User: What surface of the phage tail terminator protein from Zoogloea sp. does this nanobody cover?

Target: MSAAALVARLADPSFRQVGGAAEFGALADSAPPAPCAFVLHLGDDSATKEPFTSGTQLVARMYGVILCVRNVRDAAGAAAAADLVAFRKLLFDRLVGWEPFDGAEPLHFARGRLLKFEAGVQWWQDDFLTSFYSSRPEAWT

Starting nanobody: QVQLVESGGGLVQAGGSLRLSCAASGSLGTITEMGWYRQAPGKQRELVAAINILGVINYADSVKGRFTLSRDNAKNTVYLQMNSLKPEDTAVYYCNVELMYQYWGQGTQVTVSS

Modelled complex:
């Protein structure tokens, strides 16, 4: 599904890697080069119970962004703790209020949570919602 | 769409064991989290154990060391092995799968007699 626009939107020199589902699925047991982000299409559902007369309906779509950030505690330990906050702020600045494709509602933050903290690496997931009419061909690329 | 099939509940004496299973089927997108919640009469539904997209398992403090969650990805199935059961574990146990939304099973009764 079309997460490529979000991947492009999150491109930034501060990430060693920004990828999609294929790159996330290709991860081996070794951690990816932090800091990195992976965009996943989590699912679609009906935003309304009734389609319109043409058979078009409003669809809600959720994207998840998985951040992997090294939490280094050294002489600059405060900088390491701030890295997750800084990268989450980057996600919000780039995605909230931005239309992922022509005709989509601007993305809204839905939820976020810690996935894993191990060996100095934090894995975090932030989820974002949009909606669109099913007649929008850009939603299906 | 999404169907959840739970099994394994029942009546057991304190100190005994039970194994719950929940198989998910249907239009399964990317599963974010899968696990078990429970609700005793007059109480709020609470997390028991859940496994996330990275394979990390979170347990409620009250069950740590006694309950073990495992997942069979090929079958989209989670298992809850419940050992050293106590009367306070008596509840309806609900399978939960998180995709875009949370999906719930019908619940299975676990009753632990003293």
């Amino acid at each position: 599904m079309s997460a490529a626009a979000l991947v492009a939107r999150l491109a930034d020199p501060s990430f060693r890697q920004v990828g999609g589902a294929a790159e996330f699925g290709a991860l081996a047991d070794s951690a990816p080069p932090a800091p990195c982000a992976f965009v996943l299409h989590l699912g679609d559902d009906s935003a309304t119970k009734e389609p319109f007369t043409s058979g078009t309906q409003l669809v809600a779509r959720m994207y998840g962004v998985i951040l992997c950030v090294r939490n280094v505690r050294d002489a600059a330990g405060a900088a390491a703790a701030a890295d997750l906050v800084a990268f989450r702020k980057l996600l919000f600045d780039r995605l909230v209020g931005w239309e992922p494709f022509d005709g989509a509602e601007p993305l809204h933050f839905a939820r976020g949570r810690l996935l894993k903290f191990e060996a100095g690496v934090q894995w975090w997931q932030d989820d974002f919602l949009t909606s669109f009419y099913s007649s929008r061909p850009e939603a299906w690329t | 769409q999404v169907q959840l099939v739970e099994s394994g509940g029942g009546l057991v004496q304190a100190g005994g064991s039970l194994r719950l299973s929940c198989a998910a089927s249907g239009s399964l997108g990317t599963i974010t989290e899968m696990g078990w919640y429970r609700q005793a009469p007059g109480k709020q539904r609470e997390l028991v154990a859940a496994i996330n997209i990275l394979g990390v398992i979170n347990y409620a403090d009250s069950v740590k060391g006694r309950f073990t969650l495992s997942r069979d990805n090929a079958k989209n199935t989670v298992y809850l092995q419940m050992n050293s059961l106590k009367p306070e574990d008596t509840a309806v146990y609900y399978c939960n799968v998180e995709l875009m939304y949370q999906y719930w099973g019908q619940g299975t009764q676990v009753t632990v007699s003293s």

Advisor: It covers a face of strands and a neighboring helix, mixing hydrophobic and charged side chains. Structures and binding changes here are computed, not measured. Numbering is sequential along each chain, not by an antibody scheme.

User: Binder V56 in CDR2 rests against target K116, and L99 in CDR3 hydrogen-bonds through its backbone to target R111. What do V56I and L99I do?

Advisor: Predicted binding hardly moves, so the starting design remains the parent, the best so far. Both contacts persist, as might be expected of conservative swaps.

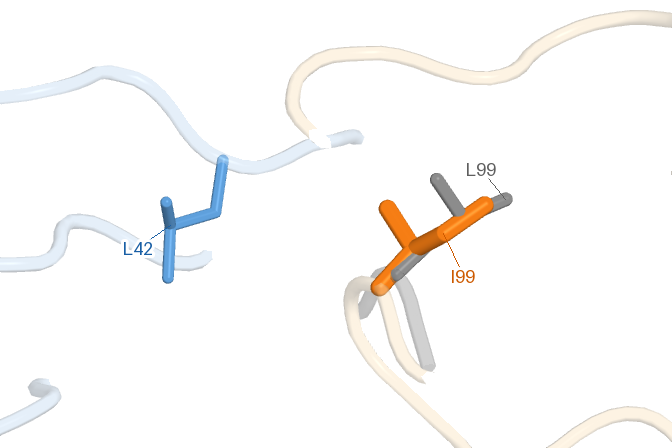
L99I beside target L42, with the old side chain gray, the new one orange and target residues blue. Dashes in these pictures mark polar contacts in a single prediction; some don't hold up in repeat predictions, and the text doesn't count them.

User: T32 in CDR1 only grazes target L42, R113 and Q125. How does T32N fare?

Advisor: The calculation is indifferent, and the parent stays. N32 hydrogen-bonds to target Q125 and binder M100 reaches target L129, apparently to little effect.

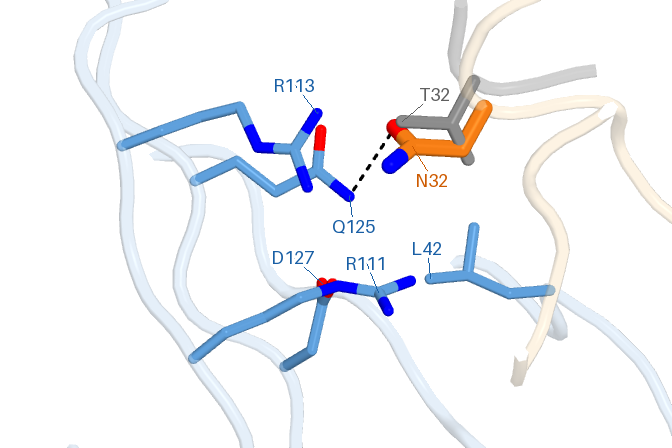
T32N with target L42, R111, R113, Q125 and D127.

User: In CDR3, E98 forms salt bridges with target R111 and R113, while M100 lies against target D44, D45, A60, R61 and M62. What about E98Y with M100K?

Advisor: This variant is a far poorer predicted binder and is dropped. It has no reliable placement. Losing the salt bridges or putting charge against A60 and M62 could each be responsible.

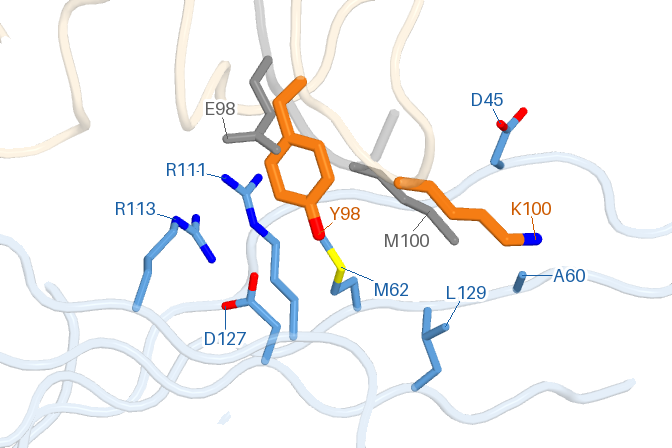
E98Y and M100K with target A60, M62, R111 and R113.

User: L28 in CDR1 makes no lasting contact. What happens with L28N?

Advisor: It is predicted to boost binding and becomes the parent. N28 hydrogen-bonds to the backbone of target D44, suggesting that an amide suits polar strand atoms that leucine's side chain cannot engage.

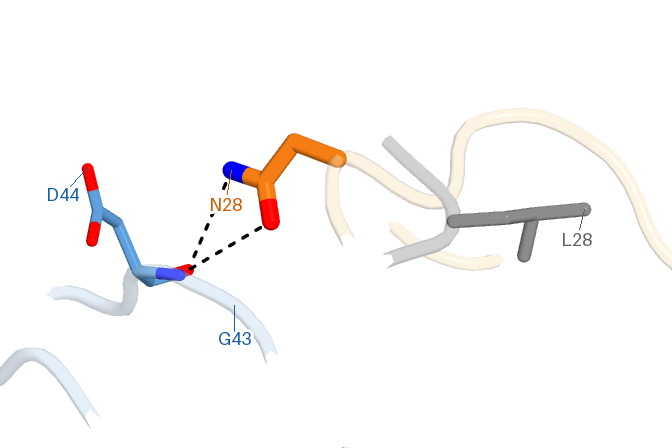
L28N near target G43 and D44, with the old binder laid onto the new pose.

User: Now T30 makes a backbone hydrogen bond with target H41, I31 has no stable partner, and T32 hydrogen-bonds to target R113. What of T30Y, I31F and T32N?

Advisor: The calculation favors them, and all are carried forward. Y30 lies against target F24, L40 and L42, N32 hydrogen-bonds to Q125 and D127, and F31 finds no partner. Binder N28 shifts from target D44 to H41. Covering the hydrophobic patch with a ring plausibly helps, especially as T32N alone was neutral earlier, but the credit cannot be divided.

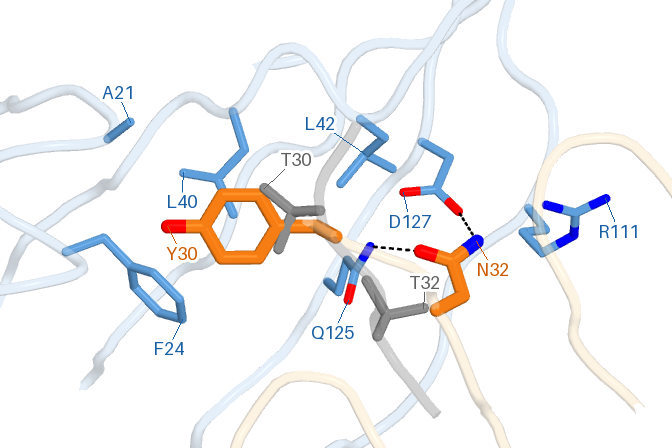
T30Y and T32N with target F24, L40, L42, Q125 and D127.

User: M100 touches target D44, D45, A60, M62 and L129, and Y101 skims D45. How do M100F and Y101R compare?

Advisor: The pair is computed to be favorable, making a new parent. F100 keeps those contacts and its backbone bond to target R111, adding G43 and R61. R101 forms a salt bridge with target D45. Broader packing, charge pairing or both may contribute.

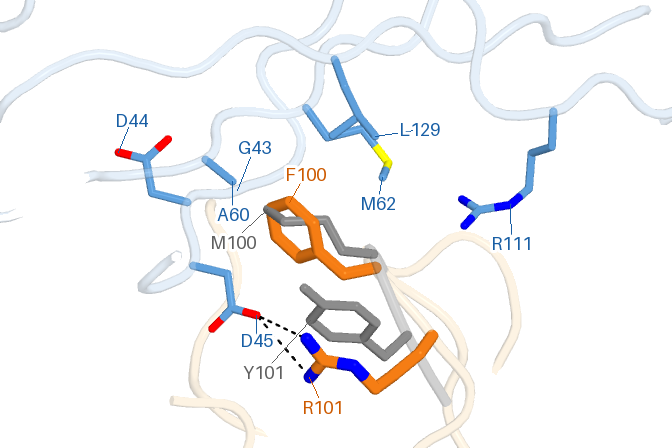
M100F and Y101R with target G43, D45, A60, M62 and L129.

User: And R101K, changing the residue paired with target D45?

Advisor: Predicted binding is about level, and arginine stays. K101 loses the bridge and only brushes target R111, so that bridge seems dispensable.

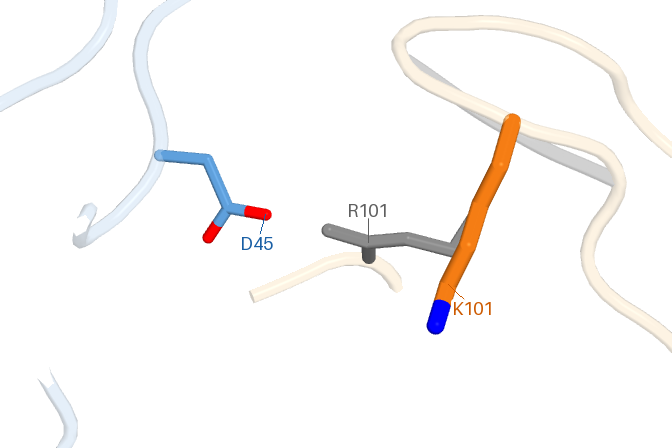
R101K with target D45.

User: S27 grazes target L42, L54 nestles against target F24, L115, K116 and W123, and R101 pairs with D45. What follows from S27I, L54Y and R101H?

Advisor: They are predicted to diminish binding sharply and are discarded. The model cannot place this variant with confidence. Tyrosine may crowd leucine's niche, though either other mutation could be the cause.

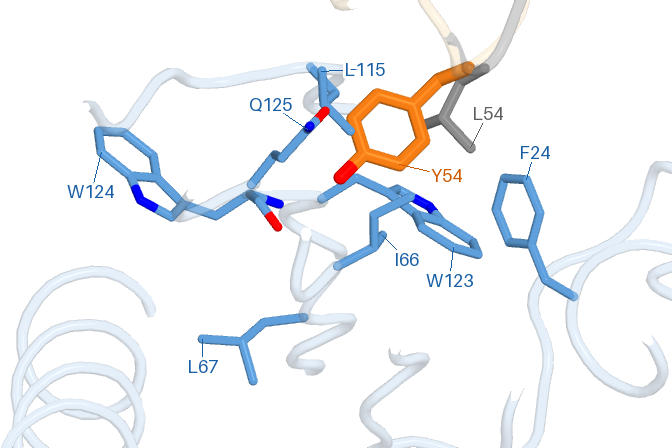
L54Y on the parent's pose, near target F24, I66, L115 and W123.

User: Y30 and F100 cover their hydrophobic patches, and N32 bonds to target Q125 and D127. What about Y30I, N32T and F100M?

Advisor: The result is a poorer predicted binder, so the parent stands. I30 keeps target L42 but not F24 or L40, T32 bonds to R111 instead, and M100 covers less surface. Binder N28 also loses contacts with target H41 and L42. Reduced packing is a plausible cause.

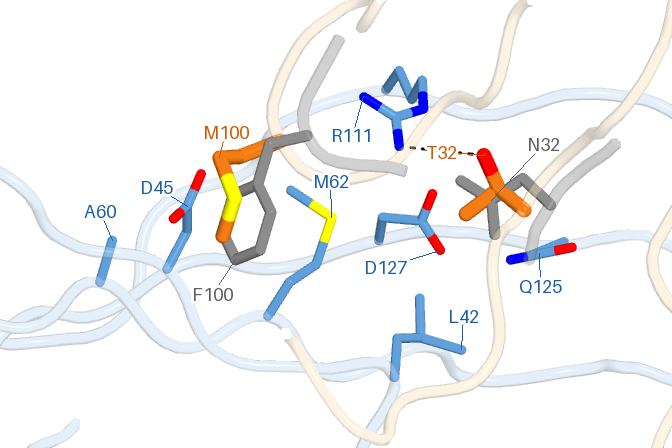
F100M and N32T with target A60, M62, R111, Q125 and D127.

User: I53 sits against target I66 and L115, while S27 and Y103 skim target L42 and D45 respectively. How do S27W, I53D and Y103V fare?

Advisor: The calculation strongly disfavors them, and none is kept. No dependable pose emerges. A carboxylate among hydrophobic residues is probably costly, and tryptophan at 27 may also interfere.

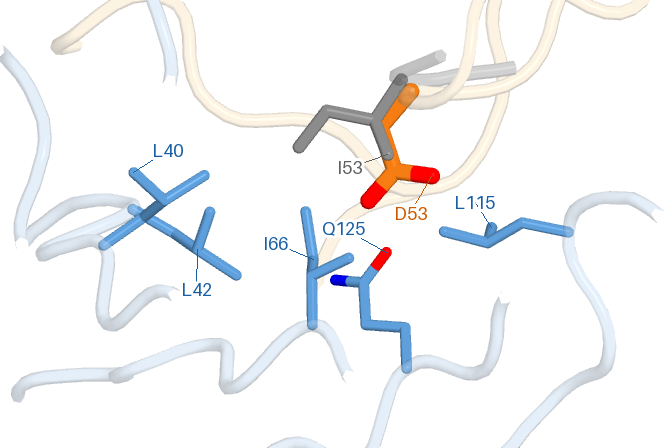
I53D on the parent's pose, near target L40, L42, I66 and L115.

User: N28 hydrogen-bonds with target H41 and the L42 backbone, and N52 with the backbone of target L115. What do N28G and N52Y do?

Advisor: They are computed to be highly unfavorable and are set aside. G28 hardly reaches the strand, and Y52 has no lasting contact. Both amide anchors vanish together, so either loss could dominate.

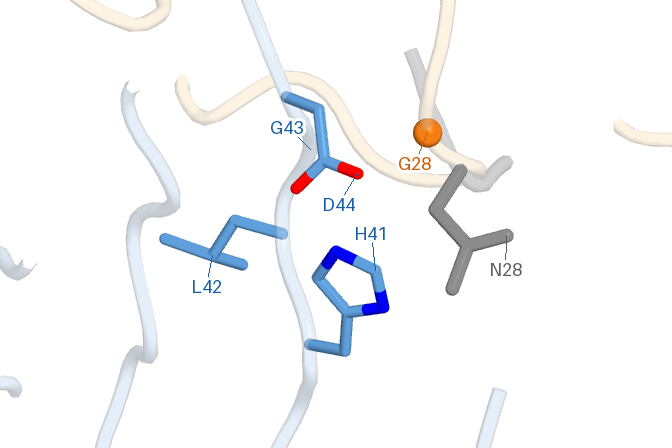
N28G with target H41, L42, G43 and D44.

User: E33 lightly touches target R113, as Y103 does target D45. What about E33I with Y103R?

Advisor: Together they are predicted to diminish binding, leaving the parent in place. Both new residues remain peripheral, but binder E98 loses its bridge to target R111, and N52 and I53 lose some packing. The effect may be indirect.

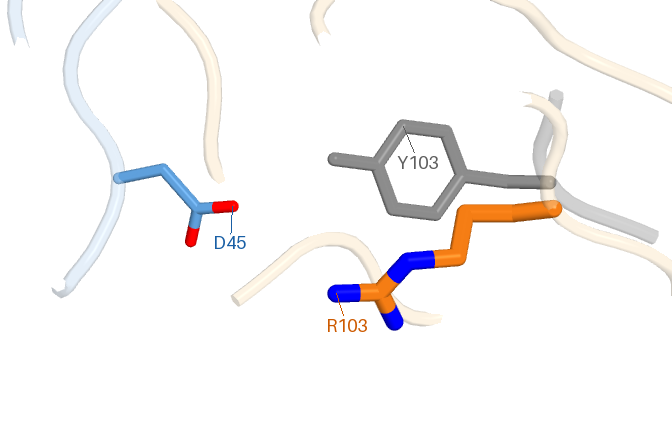
Y103R with target D45.

User: What does S27F do alone, where serine just brushes target L42?

Advisor: It gives a much poorer predicted binder and is not retained. F27 gains no real contact, while neighboring N28 loses its packing on target H41 and its backbone bond with L42. Bulk here may distort CDR1, which would also fit the variants carrying S27I and S27W.

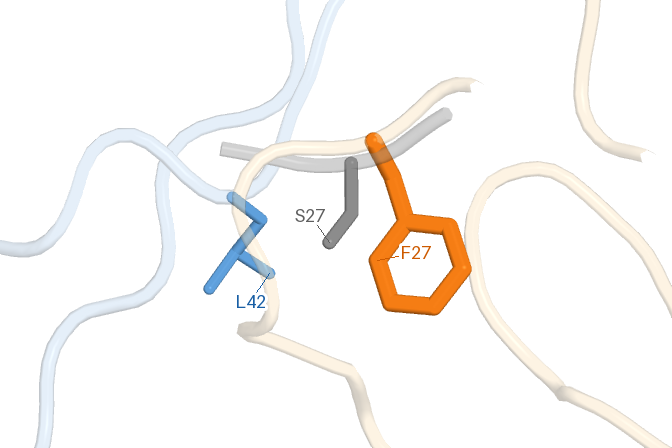
S27F with target L42.

User: Q102 in CDR3 has no regular partner. And Q102N?

Advisor: The prediction is essentially unchanged, and glutamine stays. N102 also makes no lasting contact, probably explaining the tolerance.

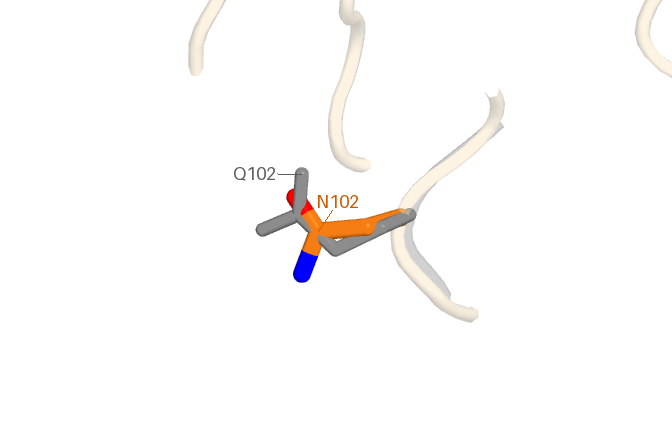
Q102N, with no target residue close enough to draw.

User: I53 touches target I66 and L115, F100 fills the patch around target A60 and M62, and Y103 skims D45. What of I53V, F100D and Y103W?

Advisor: The variant is heavily disfavored by the calculation and dropped. Its position on the target is uncertain. Aspartate at 100 is a likely suspect, removing the ring and bringing negative charge near target D44 and D45, but it is not tested alone.

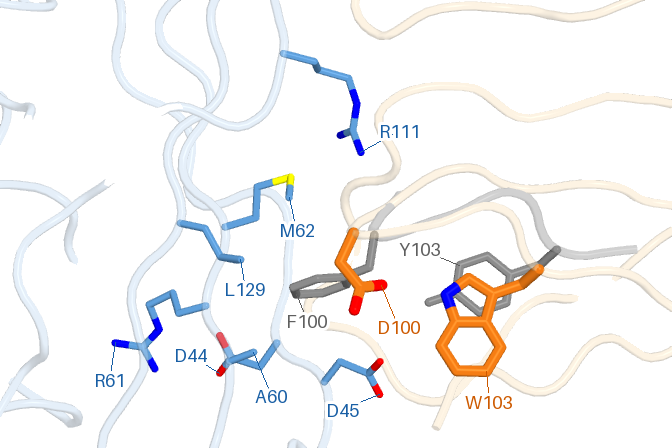
F100D and Y103W with target D44, D45, A60 and M62.

User: With F100 in that patch, R101 bridging to target D45 and Q102 free, how do F100M, R101G and Q102N compare?

Advisor: They are computed to be unfavorable, so the parent holds. M100 keeps most of the ring's contacts, G101 loses the bridge, and N102 stays free. Since Q102N alone is neutral, looser packing at 100 or glycine's flexibility at 101 seems likelier to matter.

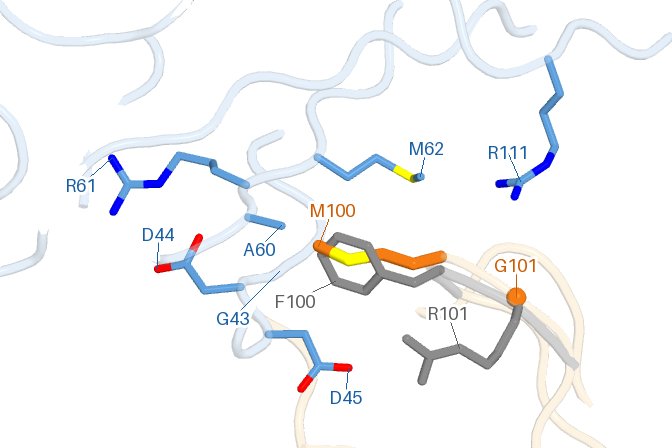
F100M and R101G with target D45, A60, M62 and R111.

User: G26 grazes target D44, N28 grips H41 and L42, and Y30 covers F24, L40 and L42. What about G26R, N28S and Y30S?

Advisor: Predicted binding falls steeply, and they are not adopted. R26 and S28 make no stable contacts, and S30 offers only a backbone bond with target L42. CDR1 probably suffers from losing both its amide anchor and its ring.

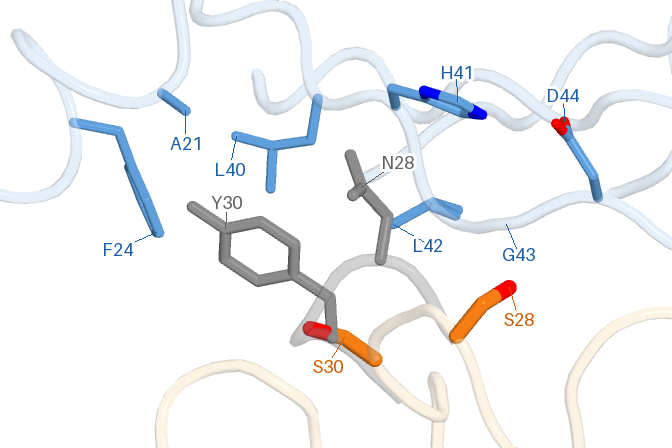
Y30S and N28S with target F24, L40, H41 and L42.

User: Which design is best overall, and what does this target want?

Advisor: The design carrying L28N, T30Y, I31F, T32N, M100F and Y101R is a far better predicted binder than the start, with a confidently modelled interface.

Final nanobody: QVQLVESGGGLVQAGGSLRLSCAASGSNGYFNEMGWYRQAPGKQRELVAAINILGVINYADSVKGRFTLSRDNAKNTVYLQMNSLKPEDTAVYYCNVELFRQYWGQGTQVTVSS

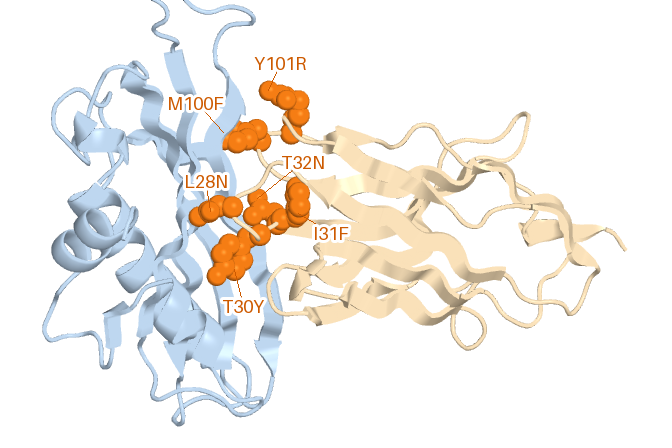
The final complex, with the target pale blue, the binder pale orange and the changed side chains as orange spheres.

The predictions favor an amide at binder position 28, beside the target's H41 strand, and aromatic rings at 30, over target F24, L40 and L42, and at 100, over target A60, M62 and L129. The best design also keeps aliphatic I53 and L54 around target L115, N52 at that residue's backbone, and acidic E98 facing target R111 and R113, though none is tested singly. Its N32 reaches target Q125 and D127, with no clear benefit alone. Arginine and lysine serve similarly at 101, and conservative swaps are tolerated at 56, 99 and 102.

The calculations argue against bulk at 27 and, less certainly because the mutations come in groups, against charge at 53 or 100 and against shrinking the side chains at 28 and 30.